Client: How can a small protein grip a surface that mixes oily and aromatic side chains with charges and exposed backbone? Covering the oily parts pays, but any polar group stripped of water needs a new partner. My target is the hypersensitive response-inducing protein from Magnaporthales.

The target sequence is: MQFLSALLLAGSASAASLQARQYPLLYVSNFTAACIPHSVRCTYSFGLDSQPSLGWKPTACNITLNGPDRLPNVTQAACERTFHFDVNTTAADAGLDLTVWQWPNSRTYQNYCHHIPGDQLIIEDHGAVQTQRYIGPTDFQVTVADCHNS

My starting design, a 93-residue helical minibinder, is: SESIKDFLMDRADELLEDFDPEFAEKVKEAMEELAERYEAAADSDDSDESEELRQQEMFQIMILMDEMEEYAKELGPEAEEAFLEFMEAFRNQ

Modelled complex:
């Protein structure tokens, strides 16, 4: 809590920008989601970062779980640094809703959301099996505002 | 307010630059960004919206602090100790 007080005093002379920001947000990087051909398993993997321009190593989020062949729902998968994520399939466009949050031993937390439209998911033909894979942008944002708009 | 910002920037140089001058610069950039975000939230015309934005920025600040600490851990235990000393100096302001 003292950090906020010190930051307020340190930043008081700023030439404040009037540009509205989409506050608050996190950056997703290297996002991948695919079901493994000839396996019951599917994977989700991505990095989280509050400010990628600083070059820190992103927080790693990943899970391997049972499909098969189609990307499954995920409930409260654990990431590094006490982050967690959900993935929920959406009936309206056959897409995915990604939700992330951090739970650092506090009961207070904030959700960040992003919708993946279904046209960013394809079904690949591997001969005997057909598996789902994400082909959209590997880098995008999750925002609090996108949670509230649902 | 200005003197506290200068103090923190000087502490980052003193405590962190010897281990990784690029890390020291990134810490200072992060502190500047946090200050800008917090001031932008405080400048809202709607006092209720401004309070909500400040609470949301508190969560962003905590995330960024966690990221800096984790980066210091990756540099090694001496860098981690130096960063914790920086945080202690920050906390005592």
């Amino acid at each position: 809590m003292q950090f906020l007080s010190a930051l307020l005093l340190a930043g008081s002379a700023s030439a404040a920008s009037l540009q509205a920001r989409q506050y608050p947000l996190l950056y997703v990087s290297n996002f991948t989601a695919a079901c493994i051909p000839h396996s019951v398993r599917c994977t989700y993997s991505f990095g989280l970062d509050s400010q990628p321009s600083l070059g820190w190593k992103p927080t790693a989020c990943n899970i391997t779980l049972n499909g098969p062949d189609r990307l499954p729902n995920v409930t409260q998968a654990a990431c590094e640094r006490t982050f967690h994520f959900d993935v929920n399939t959406t009936a309206a466009d056959a897409g995915l809703d990604l939700t992330v949050w951090q739970w650092p031993n506090s009961r207070t937390y904030q959700n960040y959301c992003h919708h993946i439209p279904g046209d960013q998911l394809i079904i690949e033909d591997h001969g005997a099996v057909q598996t789902q894979r994400y082909i959209g942008p590997t880098d995008f944002q999750v925002t609090v505002a996108d949670c509230h708009n649902s | 307010s200005e003197s506290i910002k200068d103090f923190l920037m000087d502490r980052a140089d003193e405590l962190l630059e010897d281990f990784d001058p690029e890390f020291a610069e990134k810490v200072k950039e992060a502190m500047e960004e946090l200050a800008e975000r917090y001031e932008a939230a405080a400048d809202s015309d709607d006092s209720d919206e401004s309070e909500e934005l400040r609470q949301q920025e508190m969560f962003q600040i905590m995330i960024l602090m966690d990221e800096m600490e984790e980066y210091a851990k990756e540099l090694g235990p001496e860098a981690e100790e130096a960063f914790l000393e920086f945080m202690e100096a920050f906390r005592n302001q």

Consultant: None of these binders has been made or assayed, so every structure and outcome here is a prediction. Each candidate is compared with the template, meaning the best design so far, and all edits are to the binder.

Client: Does glycine in place of Phe59 improve binding over the template?

Consultant: No, predicted binding declines. Phe59, on helix 3, lies against the target's Thr108, Tyr109 and Gln110, whereas glycine only grazes Thr108. Losing the ring probably leaves that loop uncovered, and glycine also tends to weaken helices.

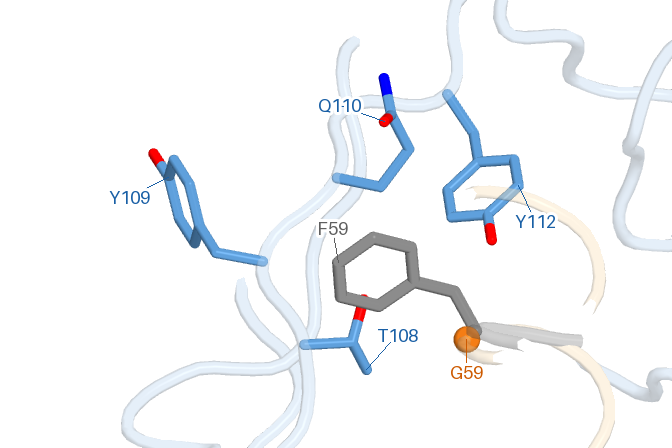
Glycine in place of Phe59 near target Thr108, Tyr109 and Gln110, with the old side chain gray, the new residue orange and target residues blue. Here and below, any dashes link polar atoms that lie close in one sampled model; the text goes by what most predictions agree on, which may be fewer bonds.

Client: Is lysine in place of Glu39 a help or a liability?

Consultant: Neither; it is predicted to be neutral. Glu39, on helix 2, touches the target's Gly11 and hydrogen bonds to its Ser12 backbone. Lysine finds no lasting partner, which suggests those contacts contribute little. The template stays.

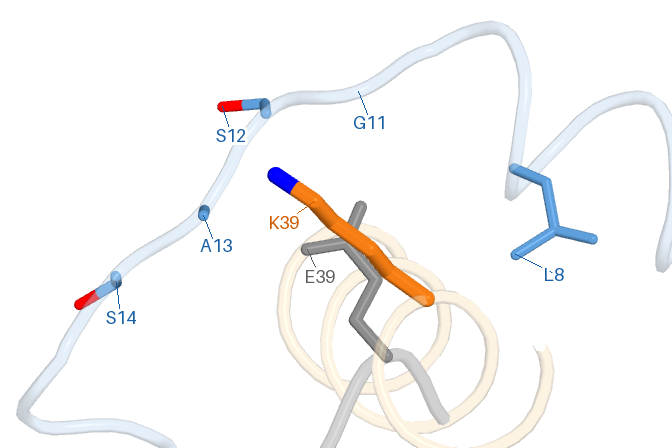
Lysine in place of Glu39, with target Gly11, Ser12 and Ala13.

Client: With aspartate in place of Leu64, how does the binder compare?

Consultant: It is expected to bind comparably, so Leu64 stays. This helix 3 leucine only brushes the target's Ser50, Leu54 and Trp56. Aspartate hydrogen bonds to Ser50 and Gln51, but the binder shifts and loses contacts elsewhere. The new bonds may merely repay those losses and the cost of dehydrating a charge.

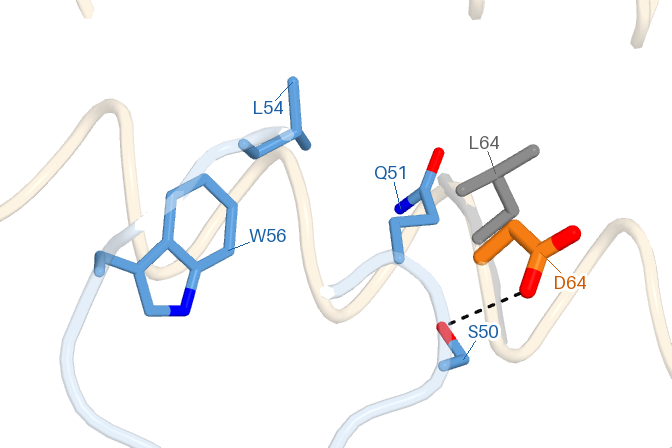
Aspartate in place of Leu64, with target Ser50, Gln51, Leu54 and Trp56.

Client: Is it an improvement to put histidine in place of Tyr38, threonine in place of Gln56, arginine in place of Phe59 and methionine in place of Ile61?

Consultant: No, a predicted regression. His38, on helix 2, still meets the target's Leu8, but helix 3 loses reach. Thr56 gives up the target's Gln110, Arg59 its Tyr109 and Gln110, and Met61 its Leu7. That fits the glycine result at 59, though the blame cannot be divided.

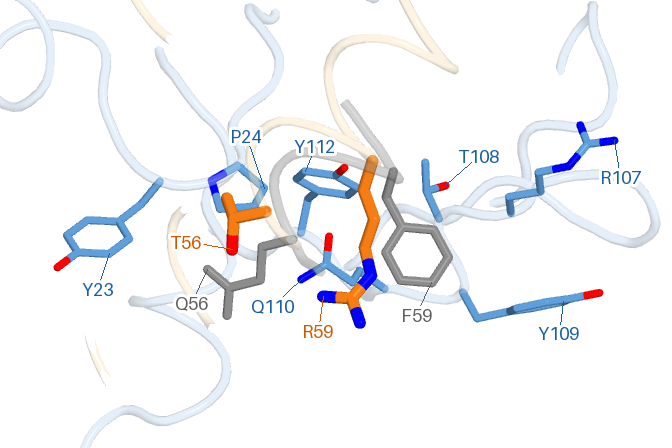
Arginine in place of Phe59 and threonine in place of Gln56, near target Pro24, Thr108, Tyr109 and Gln110.

Client: Would asparagine in place of Gln60, arginine in place of Glu67, glutamine in place of Glu70 and tyrosine in place of Phe90 make a stronger or weaker binder?

Consultant: Much weaker, by prediction, with no reliable bound arrangement. In the template, Gln60 on helix 3 hydrogen bonds to the target's Leu25 backbone and Tyr112, and Glu67 to its Ser50. Shortening one and reversing the other's charge could break those bonds, though the other two edits may contribute.

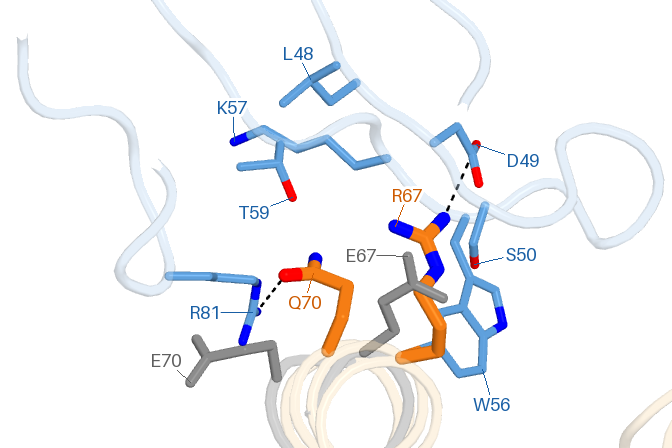
Arginine in place of Glu67 and glutamine in place of Glu70, near target Asp49, Ser50, Trp56 and Arg81.

Client: Would asparagine in place of Arg37, phenylalanine in place of both Gln56 and Ile63, and glutamine in place of Tyr71 give a stronger or weaker candidate?

Consultant: Far weaker, the prediction suggests, and its placement is uncertain. Ile63, on helix 3, normally nestles among the target's Leu26, Phe83 and Tyr112, where a rigid ring may not fit. The other edits alter residues touching the target's Tyr23, Pro24 and Trp56, so the cause remains open.

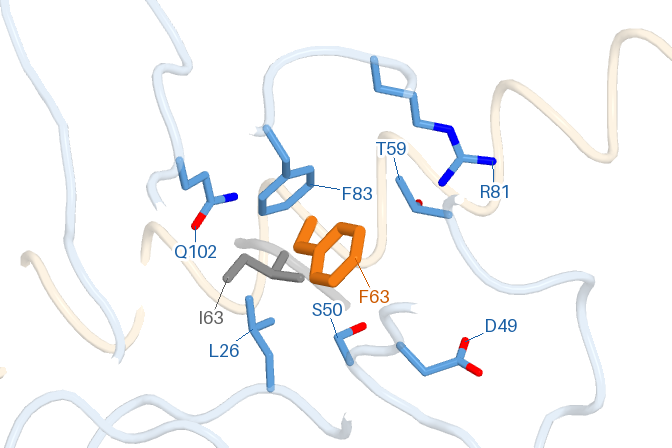
Phenylalanine in place of Ile63, with target Leu26, Phe83 and Gln102.

Client: Does binding improve with aspartate in place of Glu39 and phenylalanine in place of Gln56?

Consultant: No, predicted binding falls sharply, and no dependable complex emerges. Since position 39 tolerates lysine, suspicion falls on the binder's Phe56, without proof. Its ring may crowd the target's Pro24 and Gln110, where flexible glutamine fits.

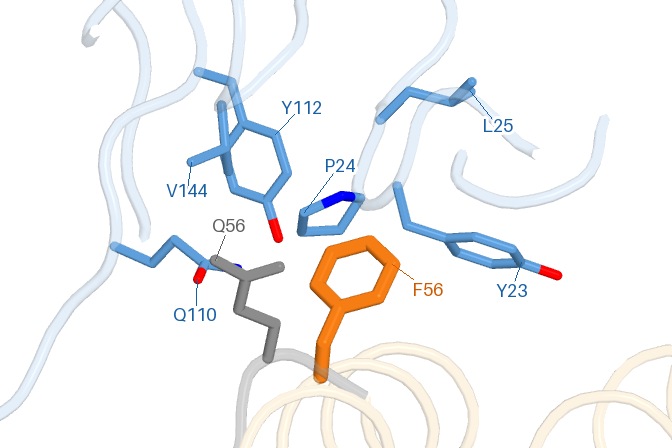
Phenylalanine in place of Gln56, overlaid on the template's pose near target Pro24 and Gln110.

Client: Take isoleucine in place of Glu36, glutamine in place of both Arg37 and Glu70, and asparagine in place of Gln56. Help or liability?

Consultant: A serious predicted liability, with no trustworthy docking. On helix 2, Glu36 and Arg37 sit near the target's Arg21, while Glu70 on helix 3 touches its Arg81. Removing acids beside arginines may hurt, as may shortening the binder's Gln56, but nothing separates these effects.

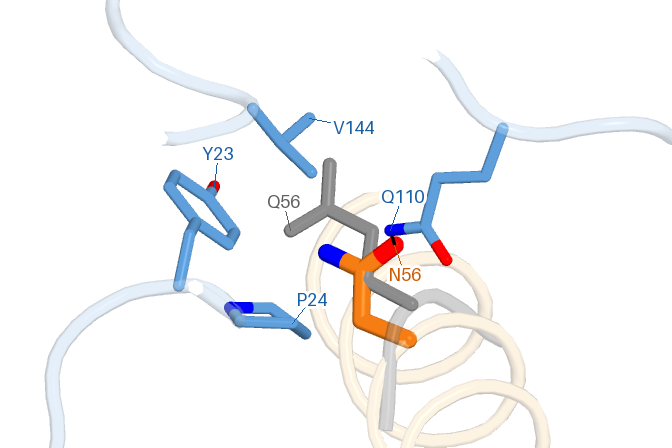
Asparagine in place of Gln56, with target Tyr23, Pro24 and Gln110.

Client: How does the binder compare with phenylalanine in place of Leu34, proline in place of Glu57, isoleucine in place of Glu70 and aspartate in place of Glu74?

Consultant: It is predicted to bind far worse, and its position is unresolved. Proline lacks the backbone hydrogen a helix needs and could distort helix 3. The edits at 70 and 74 also change both acids beside the target's Arg81, including the one forming a salt bridge. Either explanation is plausible.

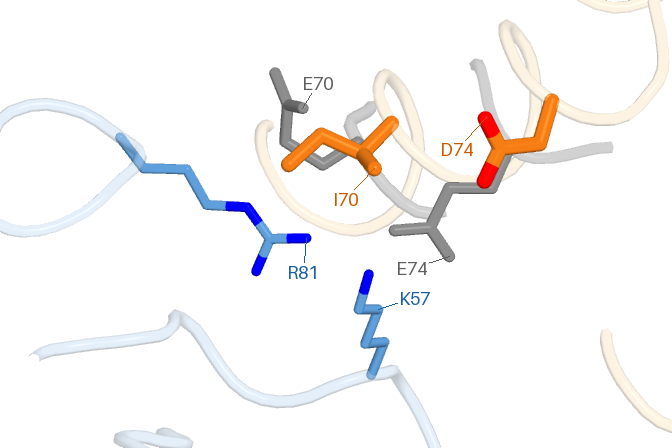
Isoleucine in place of Glu70 and aspartate in place of Glu74, overlaid on the template's pose near target Lys57 and Arg81.

Client: Is valine in place of Ile4, tryptophan in place of Arg37, tyrosine in place of Leu64 and serine in place of Tyr71 an improvement?

Consultant: No, the modelled binding regresses. Tyr64 reaches the target's Gln51 and Leu54, and Ser71 still touches its Trp56. But the binder shifts, Val4 and Trp37 lack steady partners, and Glu33 loses its salt bridge to the target's Arg21. The losses apparently outweigh the gains, so this says little about tyrosine alone.

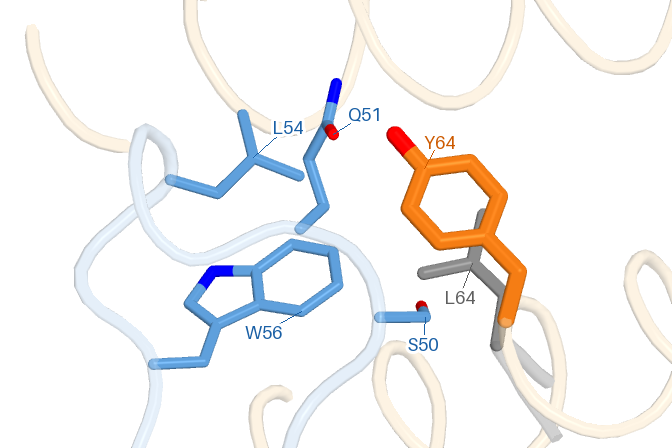
Tyrosine in place of Leu64, with target Gln51, Leu54 and Trp56.

Client: With glutamate in place of both Gln60 and Met68, is the binder stronger or weaker?

Consultant: Much weaker in the prediction, which settles on no convincing complex. Glutamate keeps glutamine's shape but loses its ability to donate hydrogen bonds, which may matter at the target's Leu25 backbone. Further along helix 3, a charge replaces the oily methionine lying against the target's Trp56. Either could be costly.

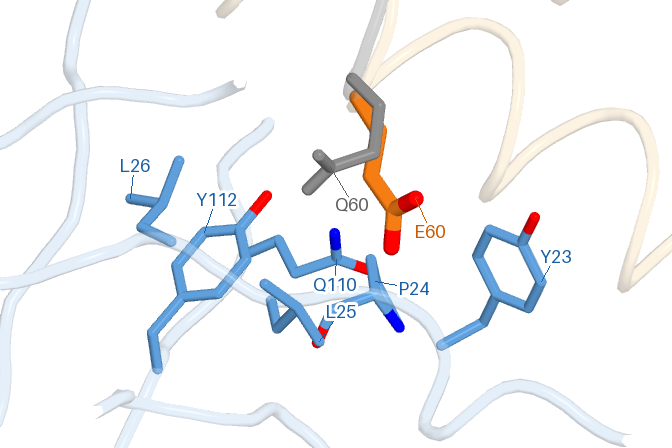
Glutamate in place of Gln60, overlaid on the template's pose near target Pro24, Leu25 and Tyr112.

Client: Would leucine in place of Met58, glutamine in place of Met68, phenylalanine in place of Glu70 and histidine in place of Phe90 be a stronger or weaker candidate?

Consultant: Far weaker, it seems, with no credible predicted placement. Met68 against the target's Trp56, and Phe90 on helix 4 against its Phe3, Ala6 and Leu7, both become more polar. An acid beside the target's Arg81 also disappears. These changes may add up, and the template remains the starting design.

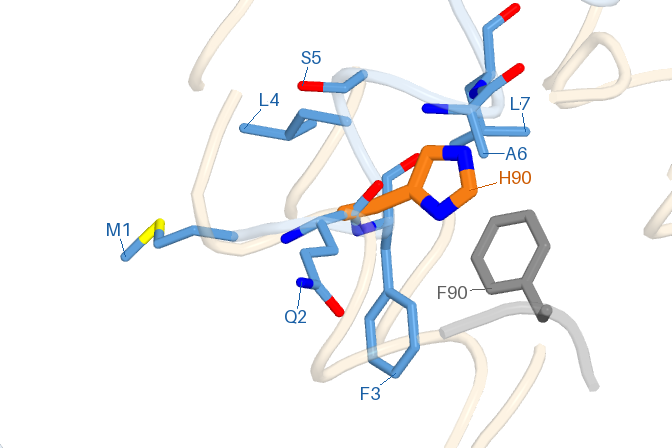
Histidine in place of Phe90, overlaid on the template's pose near target Phe3, Ala6 and Leu7.

Client: Does phenylalanine in place of Leu64, with lysine in place of Tyr71, improve binding?

Consultant: Yes, predicted binding improves, and this becomes the template. Where leucine made glancing contact, Phe64 rests against the target's Gln51, Leu54 and Trp56. Lys71 keeps tyrosine's contact with that tryptophan. The binder shifts, bringing Val27 and Ala30 onto the same patch while Ile4 and Lys5 let go. Fuller coverage of this largely oily patch plausibly helps, though the edits share the credit.

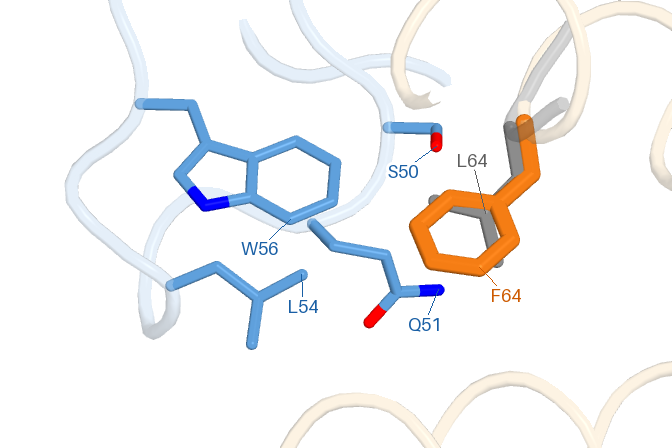
Phenylalanine in place of Leu64, with target Gln51, Leu54 and Trp56.

Client: Is aspartate in place of Glu70 a help or a liability?

Consultant: It improves predicted binding and joins the template. Glutamate touches the target's Arg81, but aspartate also forms a salt bridge with it, and the binder's Glu67 gains a hydrogen bond to the target's Trp56. The shorter chain probably positions the charge better. This edit stands alone, so the gain is its own.

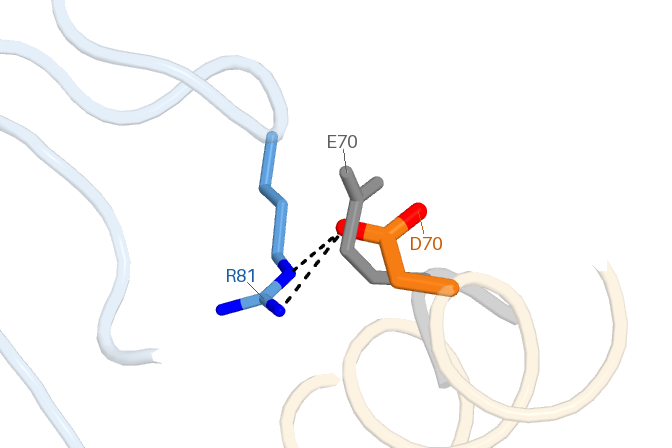
Aspartate in place of Glu70, with target Arg81.

Client: How does the binder compare with leucine in place of Phe23, arginine in place of Val27, glutamate in place of Ala30 and valine in place of Ile63?

Consultant: It is expected to bind far worse, with no well-defined complex. The first three positions, on helix 2, face the target's Gln51, Leu54 and Trp56, where long charged side chains at 27 and 30 may be hard to accommodate. Valine might also underfill the hollow by the target's Leu26 and Phe83.

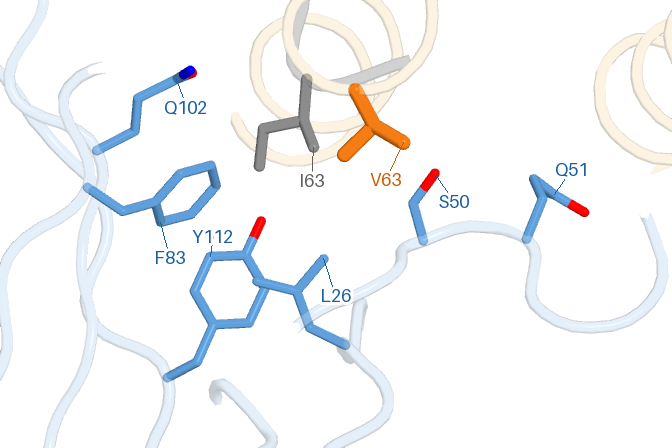
Valine in place of Ile63, overlaid on the template's pose near target Leu26, Phe83 and Tyr112.

Client: Is tyrosine in place of Ile63, with aspartate in place of Glu67, an improvement?

Consultant: No, a large predicted regression that leaves the binding mode uncertain. Tyrosine brings bulk and a hydroxyl into the oily hollow isoleucine occupies, while aspartate may fall short of the target's Ser50 and Trp56. I cannot tell which matters more.

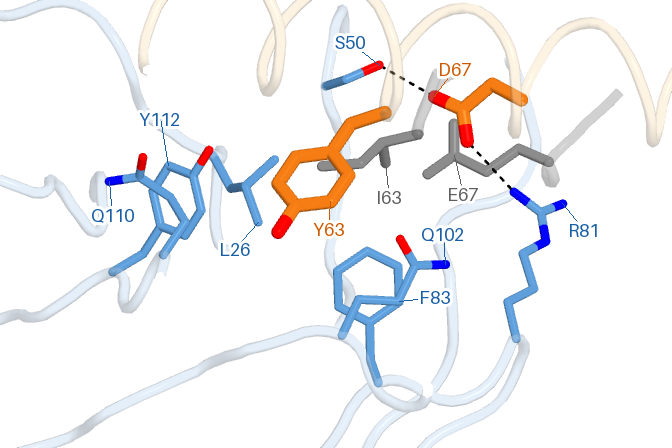
Aspartate in place of Glu67 and tyrosine in place of Ile63, near target Leu26, Ser50, Arg81 and Phe83.

Client: Would asparagine in place of Arg11 make the binder stronger or weaker?

Consultant: Neither; predicted binding is comparable, and Arg11 stays. Neither side chain at this helix 1 position holds the target. The binder's Glu67 loses its hydrogen bond to the target's Trp56, for no evident reason and at no clear cost.

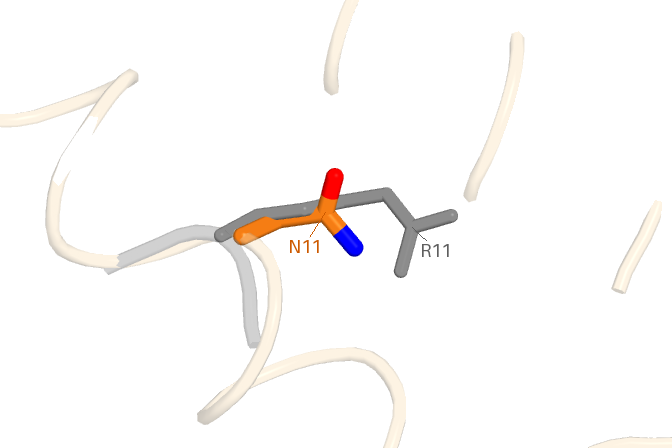
Asparagine in place of Arg11, with no target residue close enough to draw.

Client: Would glutamine in place of Phe23, tryptophan in place of Glu57, glycine in place of Asp66 and leucine in place of Arg91 give a stronger or weaker candidate?

Consultant: Stronger, the prediction suggests, and all four carry forward. Gln23 stays against the target's Trp56 and adds hydrogen bonds to it and the Leu54 backbone. Where Glu57 skimmed the target's Pro24, Trp57 spreads over its Gln22, Tyr23 and Pro24, hydrogen bonding to the Gln22 backbone. Gly66 gives up a hydrogen bond to the target's Gln102, and position 91 stays clear of the interface. Gln23 and Trp57 look the likeliest contributors, but neither is isolated.

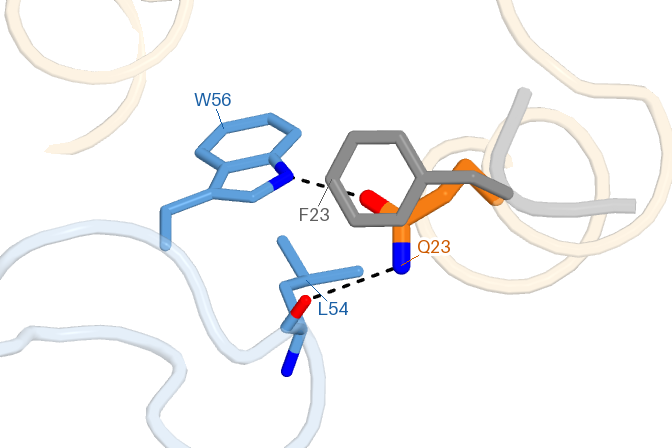
Glutamine in place of Phe23, with target Leu54 and Trp56.

Client: Which design is best overall?

Consultant: That one, which also carries Phe64, Asp70 and Lys71. It is predicted to bind far better than the start, with a confidently modelled interface.

Its sequence is: SESIKDFLMDRADELLEDFDPEQAEKVKEAMEELAERYEAAADSDDSDESEELRQQWMFQIMIFMGEMEDKAKELGPEAEEAFLEFMEAFLNQ

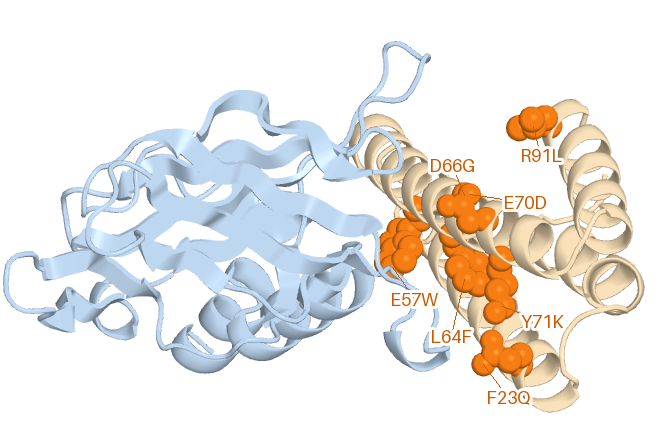
The final complex, with the target pale blue, the binder pale orange and side chains that differ from the start as orange spheres.

Client: So what does this target want from a binder?

Consultant: The predictions favor an interface built on helix 3: an aromatic ring at 59 against the target's Tyr109 and Gln110, isoleucine at 63 among its Leu26, Phe83 and Tyr112, and a short acid at 70 beside its Arg81. They favor keeping Gln56 and Gln60 by the target's Pro24, and Glu67 bonded to its Ser50. The binder's Gln23, Val27, Phe64, Met68 and Lys71 surround the target's Leu54 and Trp56, while Trp57 covers its Gln22 to Pro24. Only the preferences at 59 and 70 rest on single edits.

With that caution, the predictions argue against stripping the ring from 59, resizing 56 or 63, putting charges at 27, 30, 60 or 68, and placing proline in helix 3. Contacts with the target's N-terminal stretch appear dispensable, as the final design does without them.